How does a protein grip a surface that mixes positive charge with greasy patches? This site lies mostly on beta strands, where lysines stand among aromatic rings and small polar side chains, and each asks for a different partner.

Our target is the ORFA polypeptide from Clostridium, possibly just one domain of it: MKQDALITGVKKYNFKNNDGENVKGAKISYLIDESDTDGENITGYLPRQASIKDMSLISGLVELPGVYEINFKTVSGANNKEELKIIGIDFQKSCDFKNVFVG

Our binder is a nanobody, which starts as: QVQLVETGGGLVQAGGSLRLSCAASGRSFSNDDIAWFRQAPGTEREFVALILDFGSTLYADSVKGRFVISRDNDKNMAYLQMNSLKSEDTAIYYCGADGWGDDDDFTSEEEYAYWGQGTQVTVSS

Backbone model:
């Protein structure tokens, strides 16, 4: 499943767990063209987050904010409930973010 | 925006166990990193345990082997199972979410944007 998104930021992490193993990955923040009106207290488009273990997926995130196509794969989650995992991120176009604030 | 509520605190004798729960509402927890911190009177919040959204964990040395963090994304819940409790575990316990810090500082309270109101754990000797 593919989804166009405005990716606004990325945070990388690399820490040692209690067994001394490195745990590394990245987390992205993004918006999609769907309102987040679940519940009575939310209006508009709230940021979404996703974690990425395959660091090769973030090597192309050189333009932030930027418009990307995010490719999701459905995988088995807890209690056999399906979850979405990011398997691809493809640059689509620049976002002229600074001009958002100009007249 | 996520709202967090901790439950499960109480009074317990040393050597006993408690299970804390952190309930989230407003949105799904499934992509959040979740941490437990605690604060005794007159101290700053100190890190207790972390669970990343893909399941990796980290514990403070003082609780390793006694506490177990877990999550149930279907119920939008995180848990802290506390075993072999000691008097020094007496504190208000808080859950936090949204770790937008750097990769070396998940143990800092400033890395988490959302917090519950806390639940008191008191361990009597």
């Amino acid at each position: 499943m593919k989804q166009d998104a405005l990716i606004t930021g990325v945070k990388k992490y690399n820490f040692k767990n209690n067994d001394g193993e490195n745990v590394k990955g990245a987390k992205i923040s993004y918006l999609i063209d769907e309102s987040d009106t679940d519940g009575e207290n939310i209006t508009g488009y709230l940021p979404r987050q996703a974690s990425i273990k395959d660091m090769s997926l973030i090597s192309g995130l050189v333009e932030l904010p930027g418009v990307y196509e995010i490719n999701f794969k459905t995988v088995s989650g807890a209690n056999n409930k399906e979850e979405l995992k990011i398997i691809g991120i493809d640059f689509q176009k620049s976002c002229d973010f600074k001009n958002v604030f100009v007249g | 925006q996520v709202q967090l509520v901790e439950t499960g605190g109480g009074l317990v004798q040393a050597g006993g166990s408690l299970r804390l729960s952190c309930a989230a509402s407003g949105r799904s927890f499934s992509n959040d990193d979740i941490a437990w911190f605690r604060q005794a009177p007159g101290t700053e919040r100190e890190f207790v345990a972390l669970i990343l959204d893909f399941g990796s964990t980290l514990y403070a040395d003082s609780v390793k082997g006694r506490f177990v963090i877990s999550r149930d994304n279907d119920k939008n819940m995180a848990y802290l199972q506390m075993n072999s409790l000691k008097s020094e575990d007496t504190a208000i316990y808080y859950c936090g979410a949204d770790g937008w810090g750097d990769d070396d500082d998940f143990t800092s309270e400033e890395e988490y944007a959302y917090w519950g109101q806390g639940t008191q754990v008191t361990v009597s000797s």

Residues are numbered sequentially along each chain, without an antibody numbering scheme. All the structures and binding effects here come from computation rather than measurement. Each trial modifies the best design so far, the incumbent.

## Trial 1: positions 100 and 103

We begin in CDR3, with W to D at position 100 and D to F at position 103. In this variant, predicted recognition of the target is poorer than in the incumbent. The binder's W100 lay against target V10, K11, K27, I28 and S29, while its D103 had no stable partner. The variant cannot be placed reliably, so we can only suspect that losing the big ring hurts.

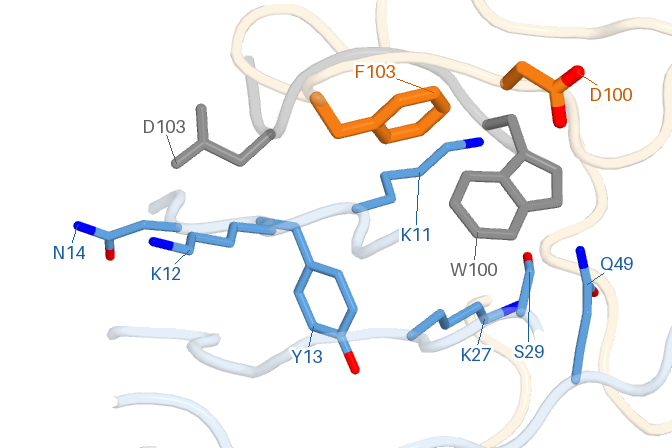
W to D at 100 and D to F at 103 near target K11, Y13 and K27, with old side chains gray, new ones orange and target residues blue. The close-ups each come from a single predicted structure, whose polar contacts are dashed; the description keeps to bonds found in a majority of the models.

## Trial 2: positions 52 and 53

Once L to V at position 52 and D to P at position 53 are in CDR2, predicted affinity is higher. Valine keeps leucine's contacts with target Y13 and F15. Proline trades a hydrogen bond to target S51 for packing on Y13, and may stiffen the loop. The binder's D33 also turns from target K27 to Y13. We cannot divide the credit, and both replacements go forward.

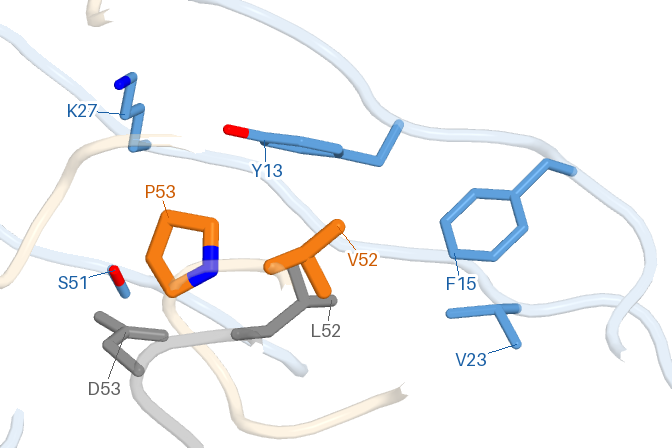
L to V at 52 and D to P at 53, with target Y13, F15 and S51.

## Trial 3: positions 32 and 100

D to Y at position 32, in CDR1, with W to F at position 100 may render the binder less potent than the incumbent. Position 32 only grazes the target either way, and phenylalanine reaches the same residues as tryptophan. The contacts leave this loss unexplained.

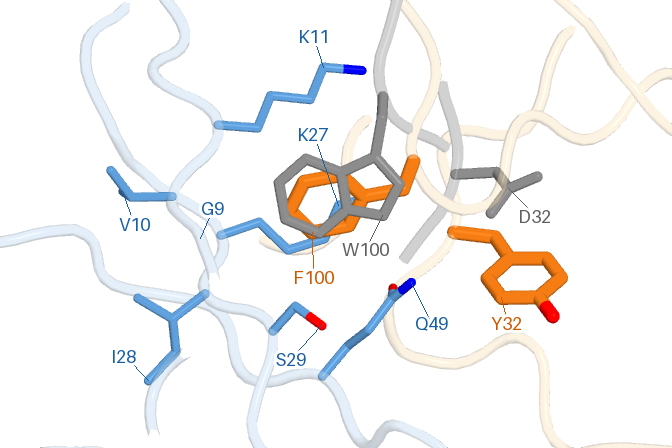
D to Y at 32 and W to F at 100, with target V10, K11, K27 and Q49.

## Trial 4: positions 33 and 99

Next come D to W at position 33, in CDR1, and G to D at position 99, in CDR3; predicted binding improves. Position 33 gives up a salt bridge to target K11 and a hydrogen bond to Y13, but still rests on that ring. Where glycine hardly reached the target, aspartate forms a salt bridge and a backbone hydrogen bond with K27, plus a hydrogen bond to Q49. The binder's D32 now pairs with that lysine too. Charge may simply be better placed, and we keep both replacements.

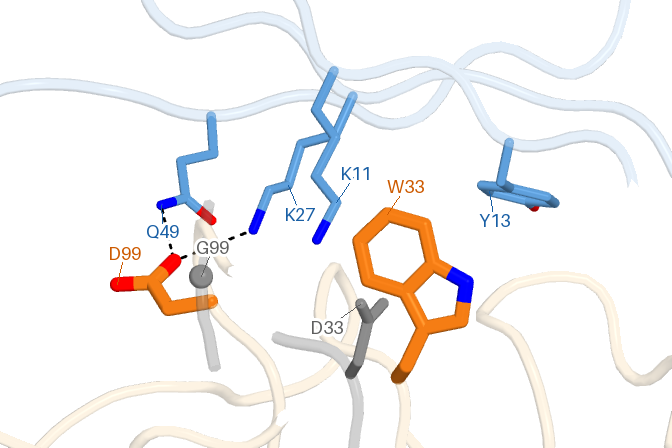
D to W at 33 and G to D at 99, with target K11, Y13, K27 and Q49.

## Trial 5: positions 30 and 58

Carrying S to N at position 30 and L to E at position 58, the binder is predicted to attach far less firmly. In CDR1, position 30 loses only a glancing touch on target S51. In CDR2, glutamate gains hydrogen bonds to target N18 but abandons F15, as do the binder's L50 and V52. Polar bonds seem poor payment for uncovering that ring.

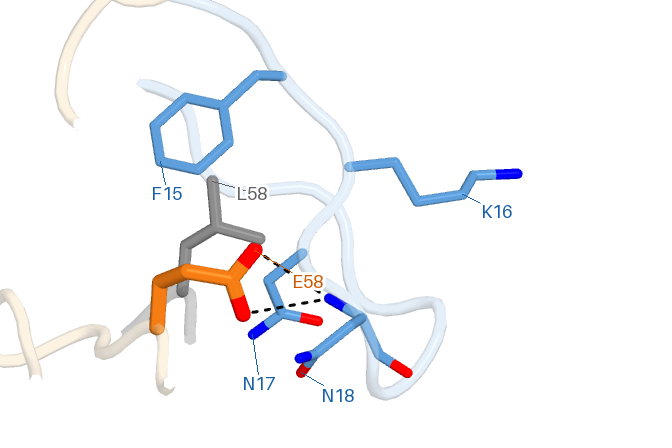
L to E at 58, with target F15, N17 and N18.

## Trial 6: positions 99 and 100

With D to E at position 99 and W to Y at position 100, modelled recognition is poorer than in the incumbent. The longer acid keeps its backbone bond to target K27 but loses the salt bridge and the bond to Q49. Tyrosine merely skims the surface that tryptophan covered. Either loss could matter.

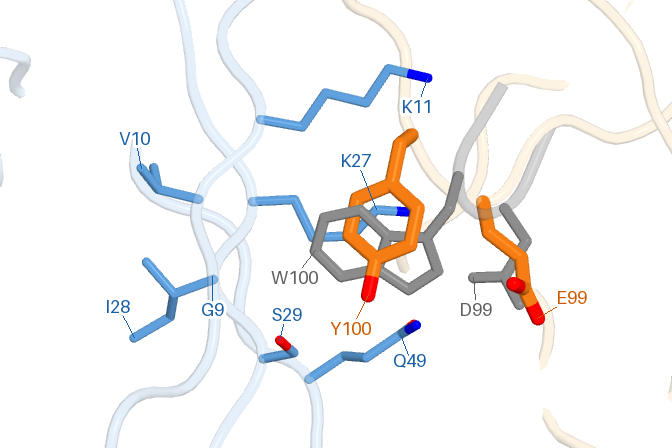
D to E at 99 and W to Y at 100, with target K11, K27, S29 and Q49.

## Trial 7: positions 52 and 111

Once V to F at position 52 and E to D at position 111 are in, expected affinity is lower. Phenylalanine meets the same target rings as valine, Y13 and F15, but the binder's L50 loses F15, perhaps through crowding. In CDR3, the shorter acid no longer bridges to target K11, and the binder's D99 loses its salt bridge too.

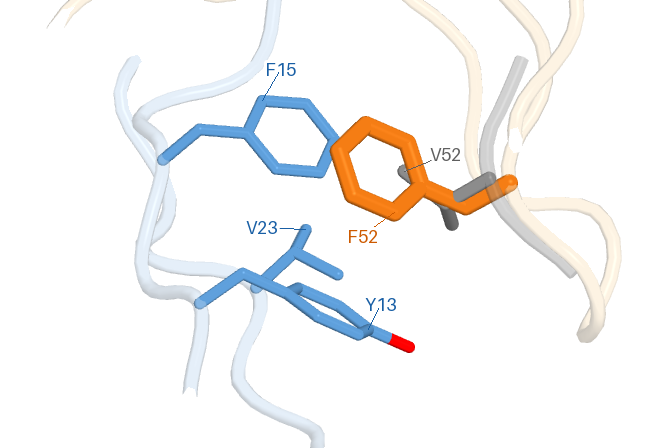
V to F at 52, with target Y13, F15 and V23.

## Trial 8: positions 33 and 56

W to I at position 33 with S to A at position 56, in CDR2, may render the binder more potent than the incumbent. Isoleucine still sits on target Y13, and alanine, like serine, on target V23, which the binder's V52 now also reaches. Compact nonpolar groups plausibly fit this patch more snugly, though the contacts change little. Both replacements join the incumbent.

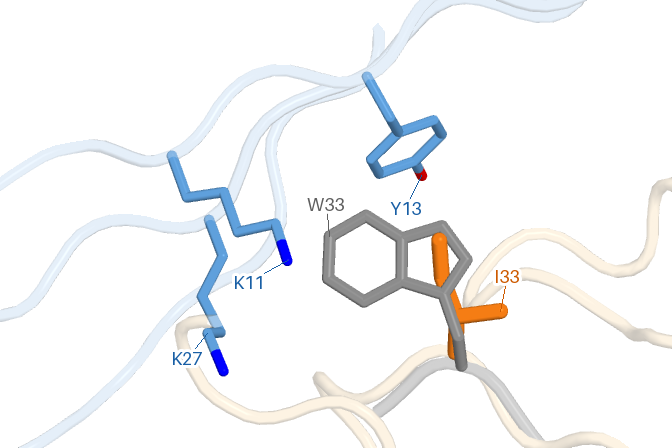
W to I at 33, with target K11, Y13 and K27.

## Trial 9: positions 33 and 100

Now take I to D at position 33 and W to F at position 100; predicted binding deteriorates sharply. Aspartate recovers its salt bridge to target K11 and hydrogen bond to Y13. But phenylalanine lets go of target V10 and I28, and the binder's D32 loses its bridge to target K27. Notice that a new salt bridge need not mean a net gain.

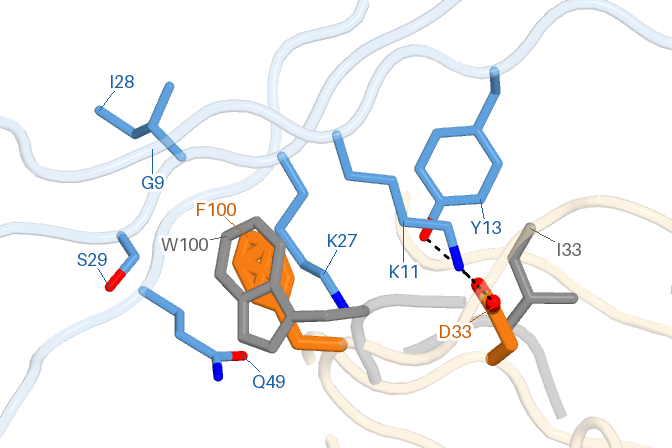
I to D at 33 and W to F at 100, with target K11, Y13, K27 and I28.

## Trial 10: positions 52 and 99

Carrying V to P at position 52 and D to G at position 99, the binder is expected to hold less firmly. Proline keeps target Y13 and F15 but misses V23. Glycine retains only the backbone bond to target K27, though the binder's D98 takes over the salt bridge. Thinner packing and the lost bond to target Q49 are both candidate causes.

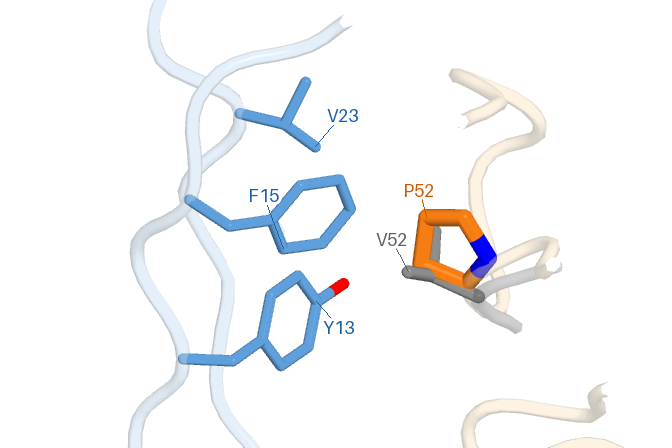
V to P at 52, with target Y13, F15 and V23.

## Trial 11: positions 32 and 98

In the variant with D to Y at position 32 and D to T at position 98, predicted recognition is far poorer. These aspartates, in CDR1 and CDR3, paired with target K27 and K11 respectively, and neither newcomer finds a lasting contact. Removing partners from both lysines at once probably explains the drop.

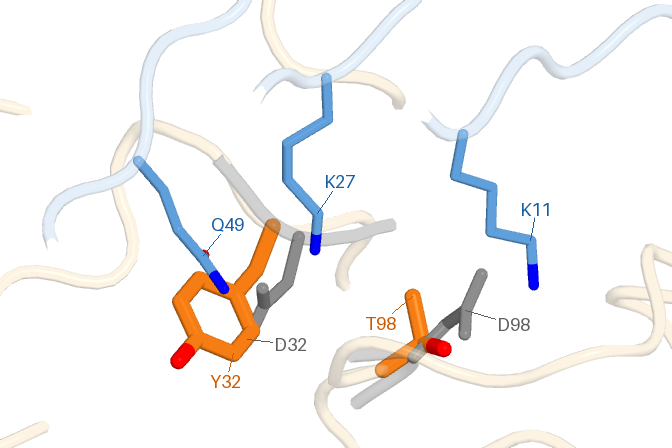
D to Y at 32 and D to T at 98, with target K11, K27 and Q49.

## Trial 12: positions 27 and 31

Once R to K at position 27 and N to T at position 31 are in CDR1, predicted affinity is essentially unchanged. The binder's arginine hydrogen-bonded to target Q49 but sat near the like charge of target K27; lysine sheds both interactions. Threonine packs much as asparagine did and bonds to target Q49, but loses the hydrogen bonds to S51. Gains and losses may cancel, and the incumbent stays.

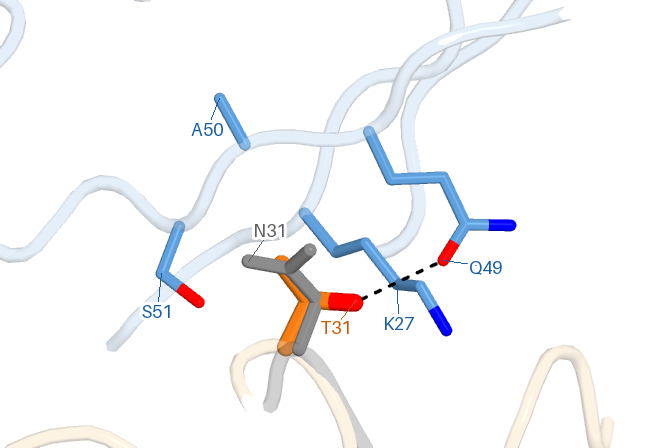
N to T at 31, with target K27, Q49, A50 and S51.

## Trial 13: positions 99 and 100

D to G at position 99 with W to F at position 100 may leave the binder about as potent as the incumbent. Glycine loses all of aspartate's contacts, but the loop settles differently. Phenylalanine shifts toward target K12 and Y13, the binder's G101 makes backbone bonds with target K12 and N14, and its D98 bridges to target K27. This arrangement apparently compensates, without displacing the incumbent.

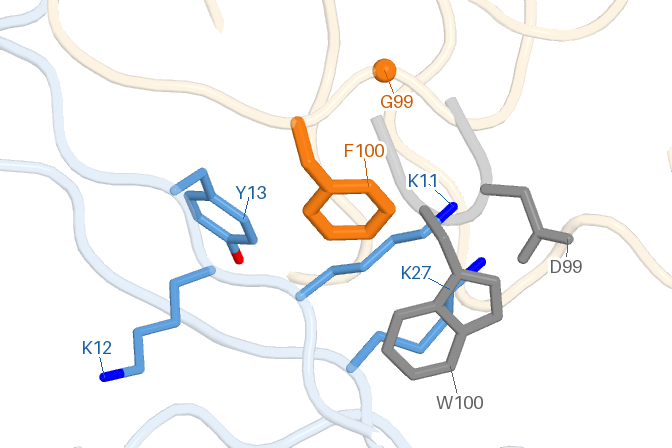
D to G at 99 and W to F at 100, the old binder laid onto the new pose, with target K11, K12, Y13 and K27.

## Trial 14: positions 31 and 98

Next, N to D at position 31 and D to W at position 98; modelled binding deteriorates. Aspartate keeps its hydrogen bonds to target S51 but loses Q49. Tryptophan spreads over target K11, Y13 and K27, yet K11 loses its salt bridges to both binder positions 98 and 111. Added packing may not repay the lost charge pairing.

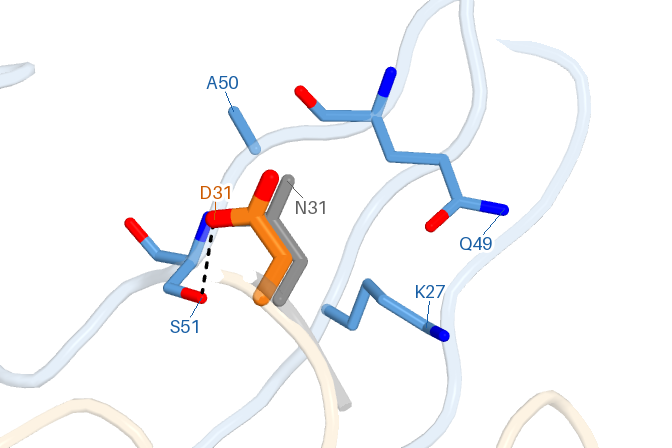
N to D at 31, with target K27, Q49, A50 and S51.

## Trial 15: positions 52 and 58

Carrying V to L at position 52 and L to D at position 58, the binder is predicted to attach less firmly. Leucine at 52 keeps all of valine's partners. Aspartate bonds to the backbone of target N18 but leaves F15, as does the binder's L50. This echoes glutamate, and suggests that position 58 needs a hydrophobic side chain.

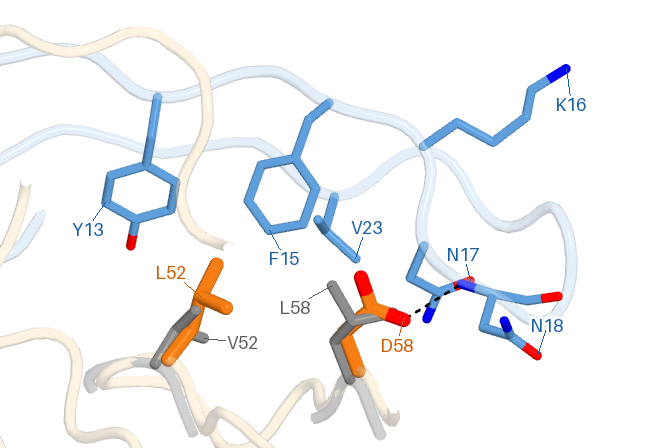
V to L at 52 and L to D at 58, with target Y13, F15, N17 and N18.

## Trial 16: positions 32 and 33

With D to P at position 32 and I to V at position 33, predicted recognition is poorer than in the incumbent. Proline forfeits the salt bridge to target K27, and the smaller valine loses steady contact with target Y13. The binder's N31 also loses some packing, so proline may be bending CDR1 away.

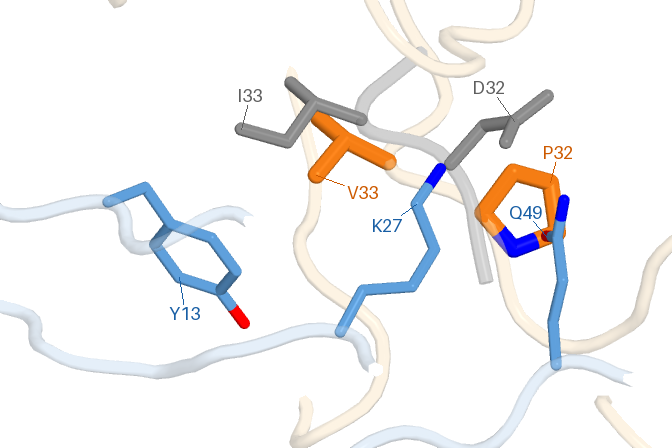
D to P at 32 and I to V at 33, with target Y13, K27 and Q49.

## What this target wants

The best design overall comes from trial 8: QVQLVETGGGLVQAGGSLRLSCAASGRSFSNDIIAWFRQAPGTEREFVALIVPFGATLYADSVKGRFVISRDNDKNMAYLQMNSLKSEDTAIYYCGADDWGDDDDFTSEEEYAYWGQGTQVTVSS

It differs from the start by I33, V52, P53, A56 and D99. It is predicted to bind far better, with moderate confidence in the modelled interface.

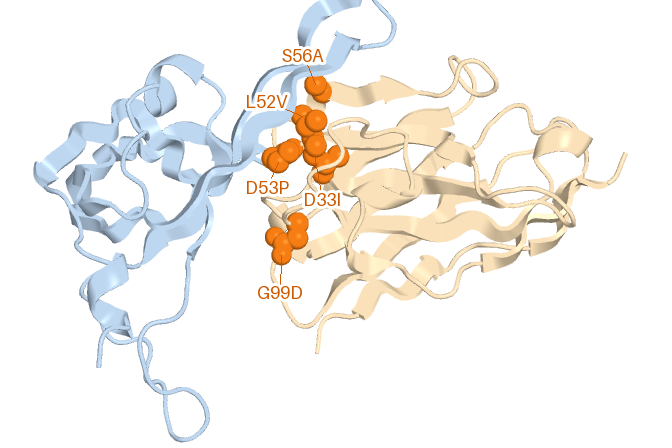
The whole final complex, with the target pale blue, the binder pale orange and side chains that differ from the start as orange spheres.

Replacements always came in pairs, so preferences at single positions remain inferences. The predictions favor acids facing the target's lysines: binder D32 and D99 for K27, and binder D98 and E111 for K11. They favor modest nonpolar side chains over target Y13, F15 and V23, supplied by binder I33, V52, A56 and L58, with proline at 53. The binder's W100 spans the patch from target V10 to S29, and phenylalanine keeps pace only alongside G99, in a rearranged loop. Binder position 31 suits a neutral hydrogen-bonding residue, asparagine or threonine, beside target Q49.

The predictions argue against acids at binder positions 33 and 58, against extra bulk at 52, and against stripping the acids from 32 and 98. Even changing an acid's length, at 99 or 111, comes with a lost salt bridge. In these models, charge belongs where it reaches a lysine, and the aromatic patch does best under a compact nonpolar cover.